# Reading an antibody interface on the spectrin CH domain

The target is a calponin-homology (CH) domain of human spectrin beta chain, non-erythrocytic 2.

Target sequence: AVQKKTFTKWVNSHLARVTCRVGDLYSDLRDGRNLLRLLEVLSGEILPKPTKGRMRIHCLENVDKALQFLKEQKVHLENMGSHDIVDGNHRLTLGLVWTIILRFQ

The binder is an antibody Fv, starting as: VH: QVQLVQSGAEVKKPGASVKVSCKAFGYTFTDHLMHWVRQAPGQGLEWVGWIRPDIGRARYAQKFQGRVTMTRDTSISTAYMELSRLRSDDTAVYYCARLLDRDTFNLDSWGQGTMVTVSS VL: DIQMTQSPSSVSASVGDRVTIACQASQYISKFVNWYQQRPGKAPQLLIYKASNLQSGVPSRFSGSGSGTDFTLTINSLQPEDFATYYCQQGLSTRLTFGGGTKLEIK

The site combines a loop, Gly44 to Lys52, with helical residues including Glu40, Glu61, Asp64, Lys65, Gln68, Lys71 and Glu72. Binder residues carry H: or L: for the heavy or light chain, and target residues have no prefix. Numbering is sequential along each chain. All structures and binding outcomes here are computed, not measured.

## 1. H:D103E, L:K50S and L:L92V

Do these substitutions weaken the interaction with the target?

Prediction: Yes, they weaken it, and the starting design remains the current lead.

In the lead, H:Asp103 hydrogen-bonds to Thr51 and forms a salt bridge with Lys65, L:Lys50 pairs with Glu61, and L:Leu92 rests against Asp64, Lys65 and Gln68. The mutant cannot be placed reliably. Lost charge and reduced packing are plausible causes, but neither is isolated.

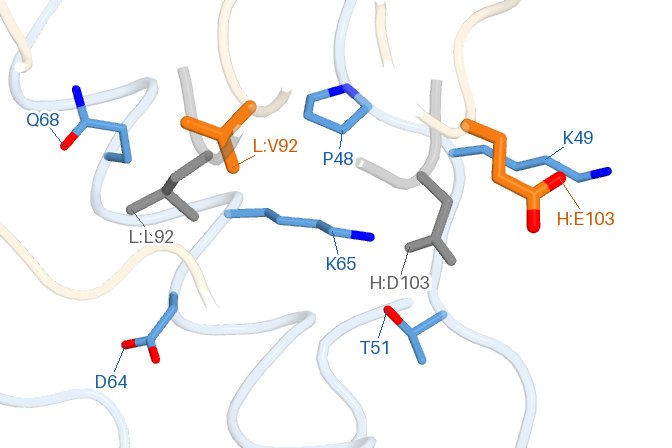
H:D103E and L:L92V near Thr51, Asp64, Lys65 and Gln68, with old side chains gray, new ones orange and target residues blue. Throughout, dashed lines are the polar contacts of just the one model drawn; only those that persist from model to model count as bonds in the text.

## 2. H:R102M and L:S30M

What affinity change should we expect from this pair?

Prediction: A large decrease, so the lead stays.

H:Arg102 forms a salt bridge with Glu40, lies against Ile46 and Lys49, and hydrogen-bonds to the backbones of Leu47 and Lys49. L:Ser30 only grazes Glu61. Methionine lacks arginine's charge and side-chain donors, making H:R102M the likelier cause, though the mutant's pose is uncertain.

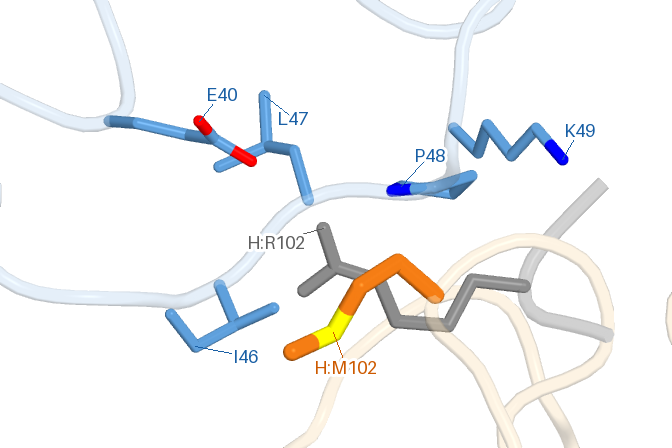
H:R102M beside Glu40 and Ile46 to Lys49.

## 3. H:F105I and L:Q27F

True or false: this mutant would outperform the current lead.

Prediction: False, it would underperform, and is set aside.

H:Phe105 sits against Pro48, while L:Gln27 hydrogen-bonds to Gln68 and Lys71. Isoleucine removes a ring that suits proline, and phenylalanine cannot make glutamine's bonds. Either could matter, and no dependable structure emerges.

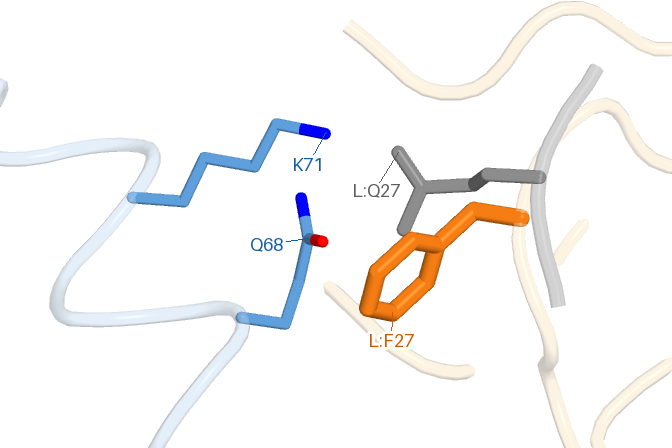
L:Q27F with Gln68 and Lys71.

## 4. H:F105W and L:T94S

How does this pair alter recognition of the target?

Prediction: Recognition improves, and the mutant becomes the current lead.

H:Trp105 keeps phenylalanine's contact with Pro48. L:Ser94 gives up threonine's faint touch on Ile46, and H:Arg59 no longer packs against Glu45. The broader ring may cover the proline better, but the contacts show no clear gain.

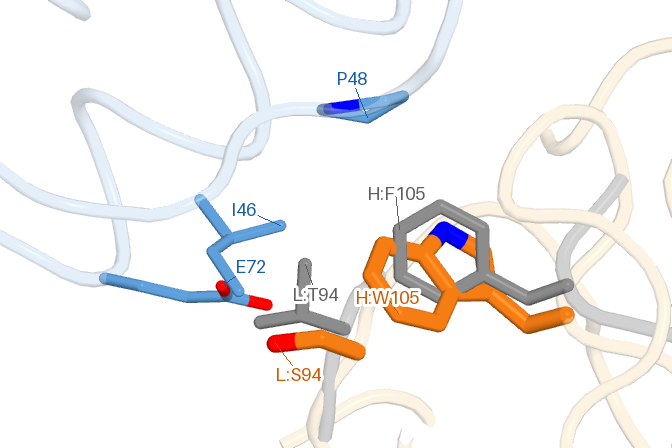
H:F105W and L:T94S with Ile46, Pro48 and Glu72.

## 5. H:R102D and L:S93T

Would these substitutions compromise the binder's hold?

Prediction: Yes, probably severely, and neither is kept.

Aspartate puts a negative charge where H:Arg102 pairs with Glu40, inviting repulsion. Threonine retains the hydroxyl that L:Ser93 offers Glu72, so it seems the milder change. The mutant's placement is too doubtful to confirm this.

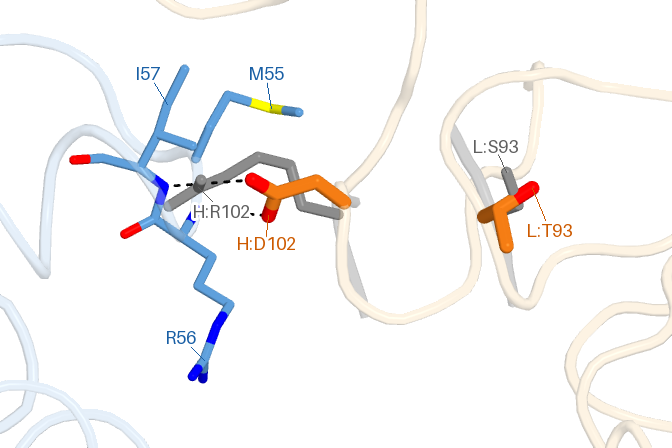
H:R102D and L:S93T near Met55, Arg56 and Ile57, with the old binder overlaid on the new pose.

## 6. H:D103E and L:S94T

How does this pair look for binding?

Prediction: Mildly promising: binding improves slightly, and both are carried forward.

H:Glu103 trades aspartate's salt bridge with Lys65 for a backbone hydrogen bond to that residue and packing against Thr51. The restored L:Thr94 meets Pro48, while L:Arg95 loses its packing on Glu72. Glutamate is tolerated here, which casts suspicion on the light-chain substitutions of mutant 1.

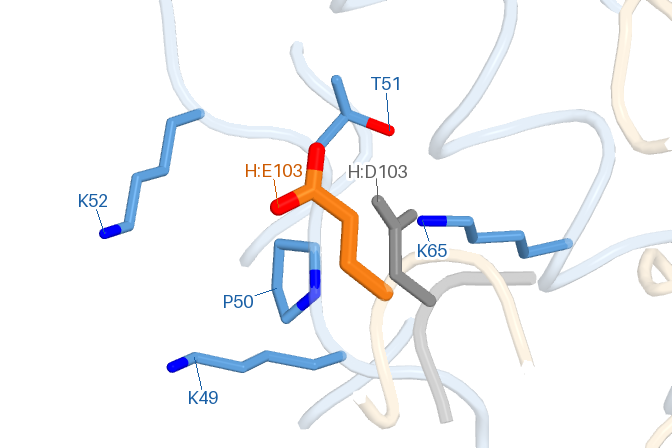
H:D103E with Lys49 to Lys52 and Lys65.

## 7. H:D54G

Does H:D54G weaken the interaction?

Prediction: No, it is essentially unaffected, and the lead keeps its aspartate.

Neither residue steadily touches the target. Elsewhere, L:Ser30 gains a hydrogen bond to Glu61, while H:Arg57 lets go of Gly44, H:Trp105 of Ile46 and L:Ile2 of Gln68. Contacts can shift without moving the outcome.

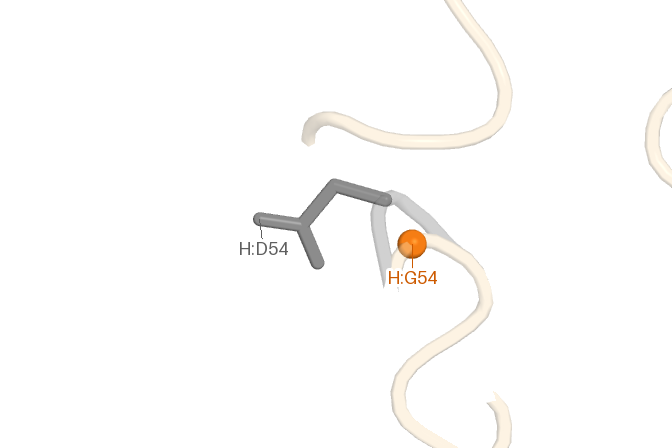
H:D54G, with no target residue close enough to draw.

## 8. H:W50F, H:D101Y and L:S93E

What is the expected affinity change for this mutant?

Prediction: A large decrease, leaving the lead unchanged.

H:Trp50 leans on Ile46, H:Asp101 has no stable partner on the target, and L:Ser93 touches Gln68 and hydrogen-bonds to Glu72. Without a trustworthy pose, we can only infer that glutamate may repel Glu72, or that the smaller ring may cover Ile46 less well.

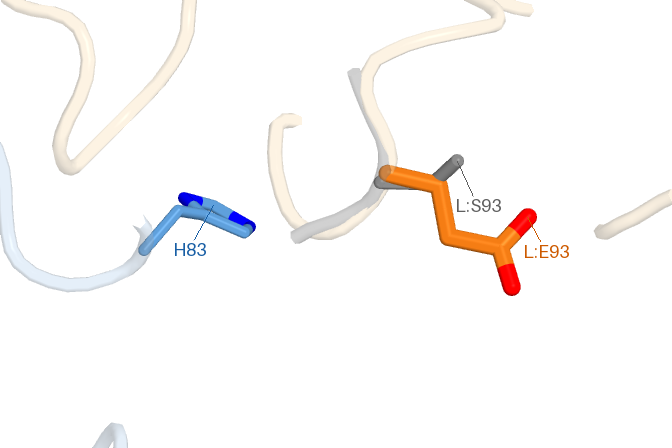
L:S93E near His83, with the old binder overlaid on the new pose.

## 9. L:Q27Y

True or false: L:Q27Y would bind better than the current lead.

Prediction: False, it would bind less well, so glutamine stays.

The hydrogen bond from L:Gln27 to Gln68 disappears, and tyrosine merely brushes Lys71. Contacts gained elsewhere with Glu45, Glu61 and Glu72 apparently do not compensate. A bulky ring seems ill suited to this polar patch.

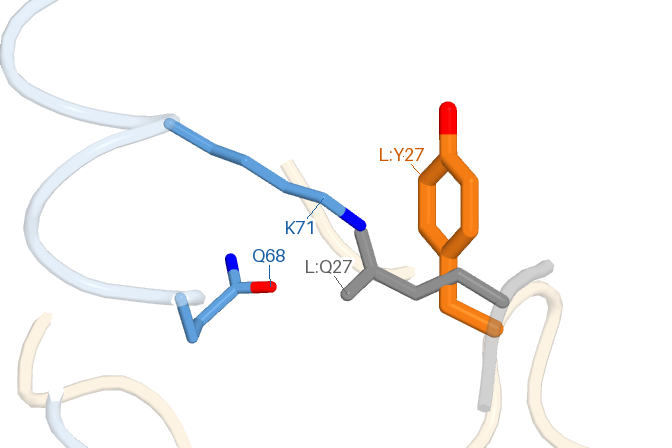
L:Q27Y with Gln68 and Lys71.

## 10. H:R52V and H:E103W

How do these substitutions alter recognition?

Prediction: Recognition worsens greatly, and both are dropped.

In the lead, H:Arg52 lies against Ile46, and H:Glu103 meets Thr51 and Lys65. Valine may be too short for the first role and tryptophan too bulky for the second, although the mutant finds no convincing placement.

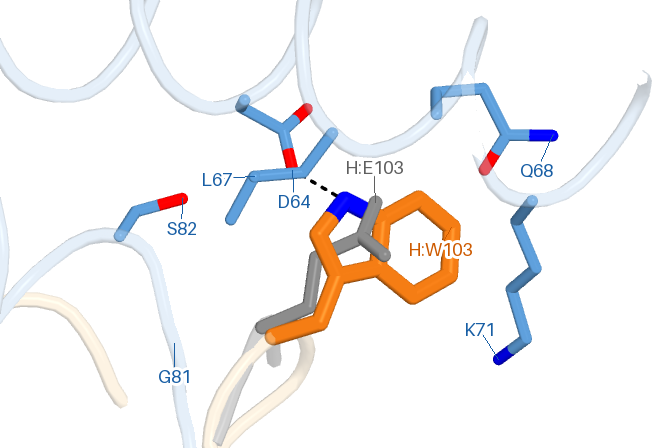
H:E103W near Asp64, Leu67, Gln68 and Lys71, with the old binder overlaid on the new pose.

## 11. H:R57N, H:A58T and H:W105Q

Would this trio compromise the hold on the target?

Prediction: Unlikely; the hold would probably tighten, and this becomes the current lead.

H:Asn57 only skims Gly44, whose backbone arginine hydrogen-bonds. H:Gln105 grazes Pro48, where tryptophan covers both Ile46 and Pro48, and H:Thr58, like alanine, makes no lasting contact. Meanwhile L:Ser30 gains a hydrogen bond to Glu61 and L:Arg95 settles against Glu72. The light chain may seat better, but no single substitution can take the credit.

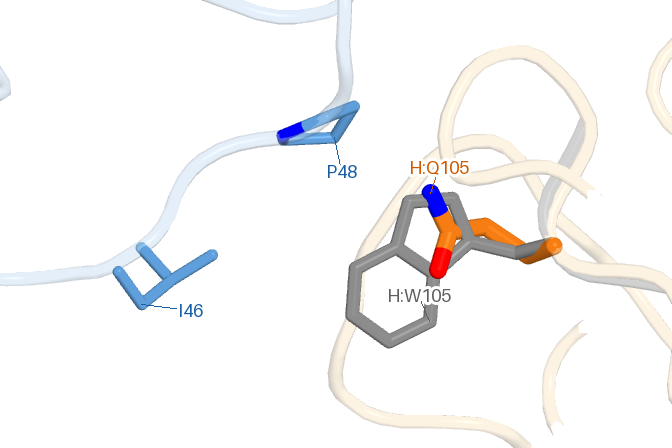
H:W105Q with Ile46 and Pro48.

## 12. H:N57K and H:T58A

How do these two look for binding?

Prediction: Promising: binding improves, and both join the lead.

H:Lys57 recovers the hydrogen bond to the Gly44 backbone, and H:Arg59 again packs against Glu45. Neither H:Thr58 nor H:Ala58 steadily meets the target. Lysine's longer reach is a plausible explanation, though it is not tested alone.

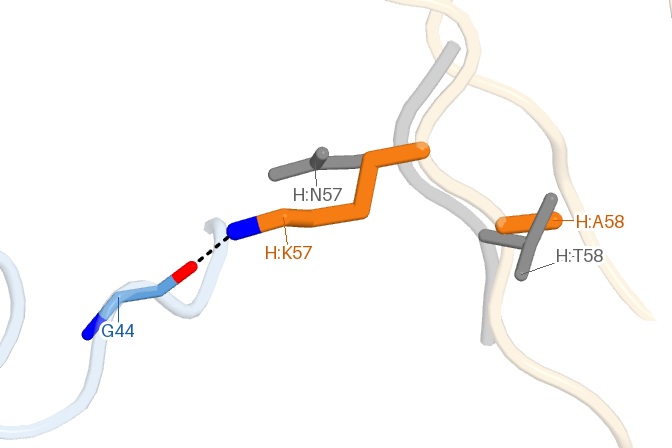
H:N57K and H:T58A with Gly44.

## 13. H:R102L and L:S30T

Does this pair weaken the interaction?

Prediction: Yes, it does, and the lead stands.

H:Leu102 nestles against Ile46, Pro48 and Lys49 and keeps the main-chain bond to Lys49, but loses arginine's salt bridge with Glu40 and hydrogen bond to Leu47. L:Thr30 swaps serine's hydrogen bond to Glu61 for packing on Glu61 and Asp64. Contacts elsewhere with Glu45 and Leu47 also lapse. Packing seems a poor replacement for these polar links.

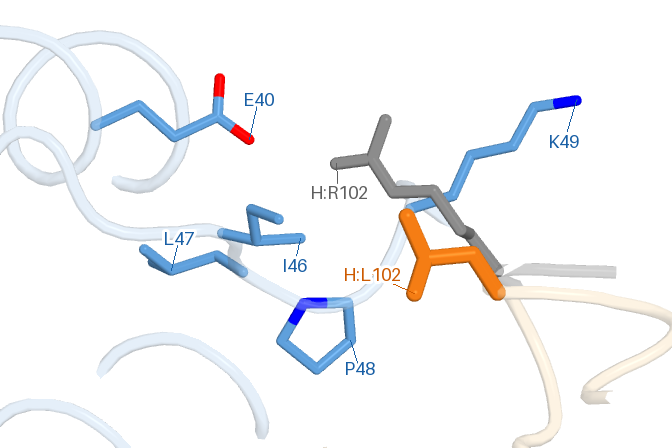
H:R102L beside Glu40 and Ile46 to Lys49.

## 14. L:Q27T and L:Y28K

What affinity change do we expect here?

Prediction: None to speak of, so neither is adopted.

L:Thr27 loses the hydrogen bond to Gln68, L:Lys28 loses tyrosine's contact with Asp64, and H:Arg59 stops packing against Glu45. These losses do not explain a tie. They do suggest that ring bulk, beyond the missing bond, may matter in mutant 9.

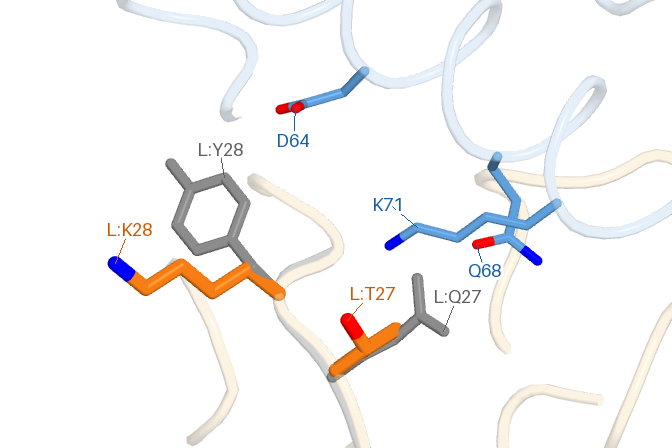
L:Q27T and L:Y28K with Asp64, Gln68 and Lys71.

## 15. H:D101S

True or false: H:D101S would outperform the current lead.

Prediction: True, slightly, and it takes the lead.

Neither aspartate nor serine holds a target contact, and H:Arg59 loses its packing on Glu45, so the contacts offer no explanation. Removing a charge beside H:Arg102 may help indirectly.

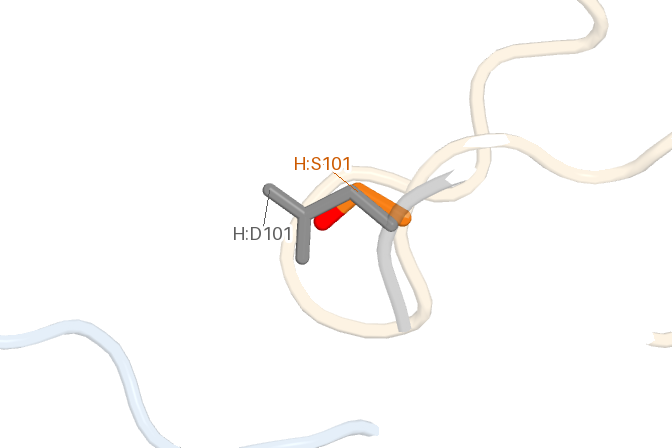
H:D101S, with no target residue close enough to draw.

## 16. H:K57R and H:S101D

How does this pair alter recognition?

Prediction: Recognition worsens, and the lead is retained.

H:Arg57 bonds to the Gly44 backbone just as lysine does, and H:Asp101, like serine, has no steady contact. Packing on Glu45 and Glu61 even increases, leaving the loss unexplained. Since H:S101D undoes only a slight gain, lysine may also be preferable to arginine.

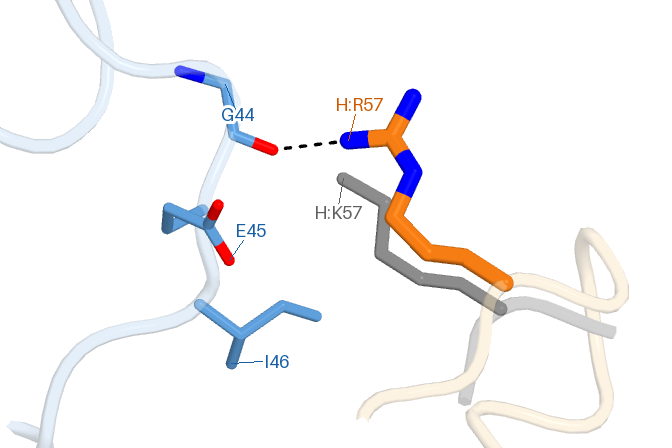
H:K57R with Gly44, Glu45 and Ile46.

## What the target wants from a binder

The best design overall is mutant 15: VH: QVQLVQSGAEVKKPGASVKVSCKAFGYTFTDHLMHWVRQAPGQGLEWVGWIRPDIGKARYAQKFQGRVTMTRDTSISTAYMELSRLRSDDTAVYYCARLLSRETQNLDSWGQGTMVTVSS VL: DIQMTQSPSSVSASVGDRVTIACQASQYISKFVNWYQQRPGKAPQLLIYKASNLQSGVPSRFSGSGSGTDFTLTINSLQPEDFATYYCQQGLSTRLTFGGGTKLEIK

It differs from the start by H:R57K, H:D101S, H:D103E and H:F105Q, and is predicted to bind far better, with a confidently modelled interface.

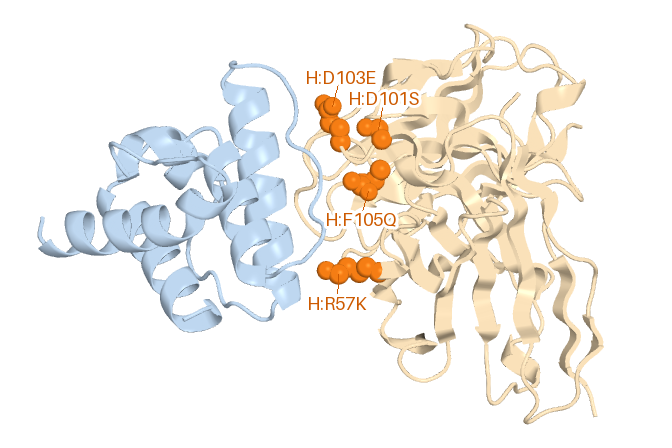
The whole final complex, target pale blue and binder pale orange, with side chains that differ from the start as orange spheres.

Along the target loop, the predictions favor H:Arg102, whose charge and reach link Glu40 to the loop backbone. Every mutant replacing it fares worse, though each carries another substitution. The large side chains of H:Trp50 and H:Arg52 cover Ile46, the long donor H:Lys57 reaches Gly44, H:Arg59 pairs with Glu45, and H:Glu103 spans Thr51 and Lys65. Small, neutral H:Ser101 is slightly preferred to aspartate, and H:Gln105 suggests that no ring is required there.

Along the helix, they favor complementary polar groups: L:Lys50 and L:Ser30 for Glu61, L:Gln27 for Gln68 and Lys71, and L:Ser93 for Glu72, with L:Phe32 and L:Leu92 supplying hydrophobic packing.

They argue most directly against an aromatic replacement for L:Gln27. Combined mutants also warn against losing the charge of H:Arg102 or L:Lys50, placing an acid opposite Glu72, shrinking the side chains around Ile46, and putting a bulky ring in place of H:Glu103.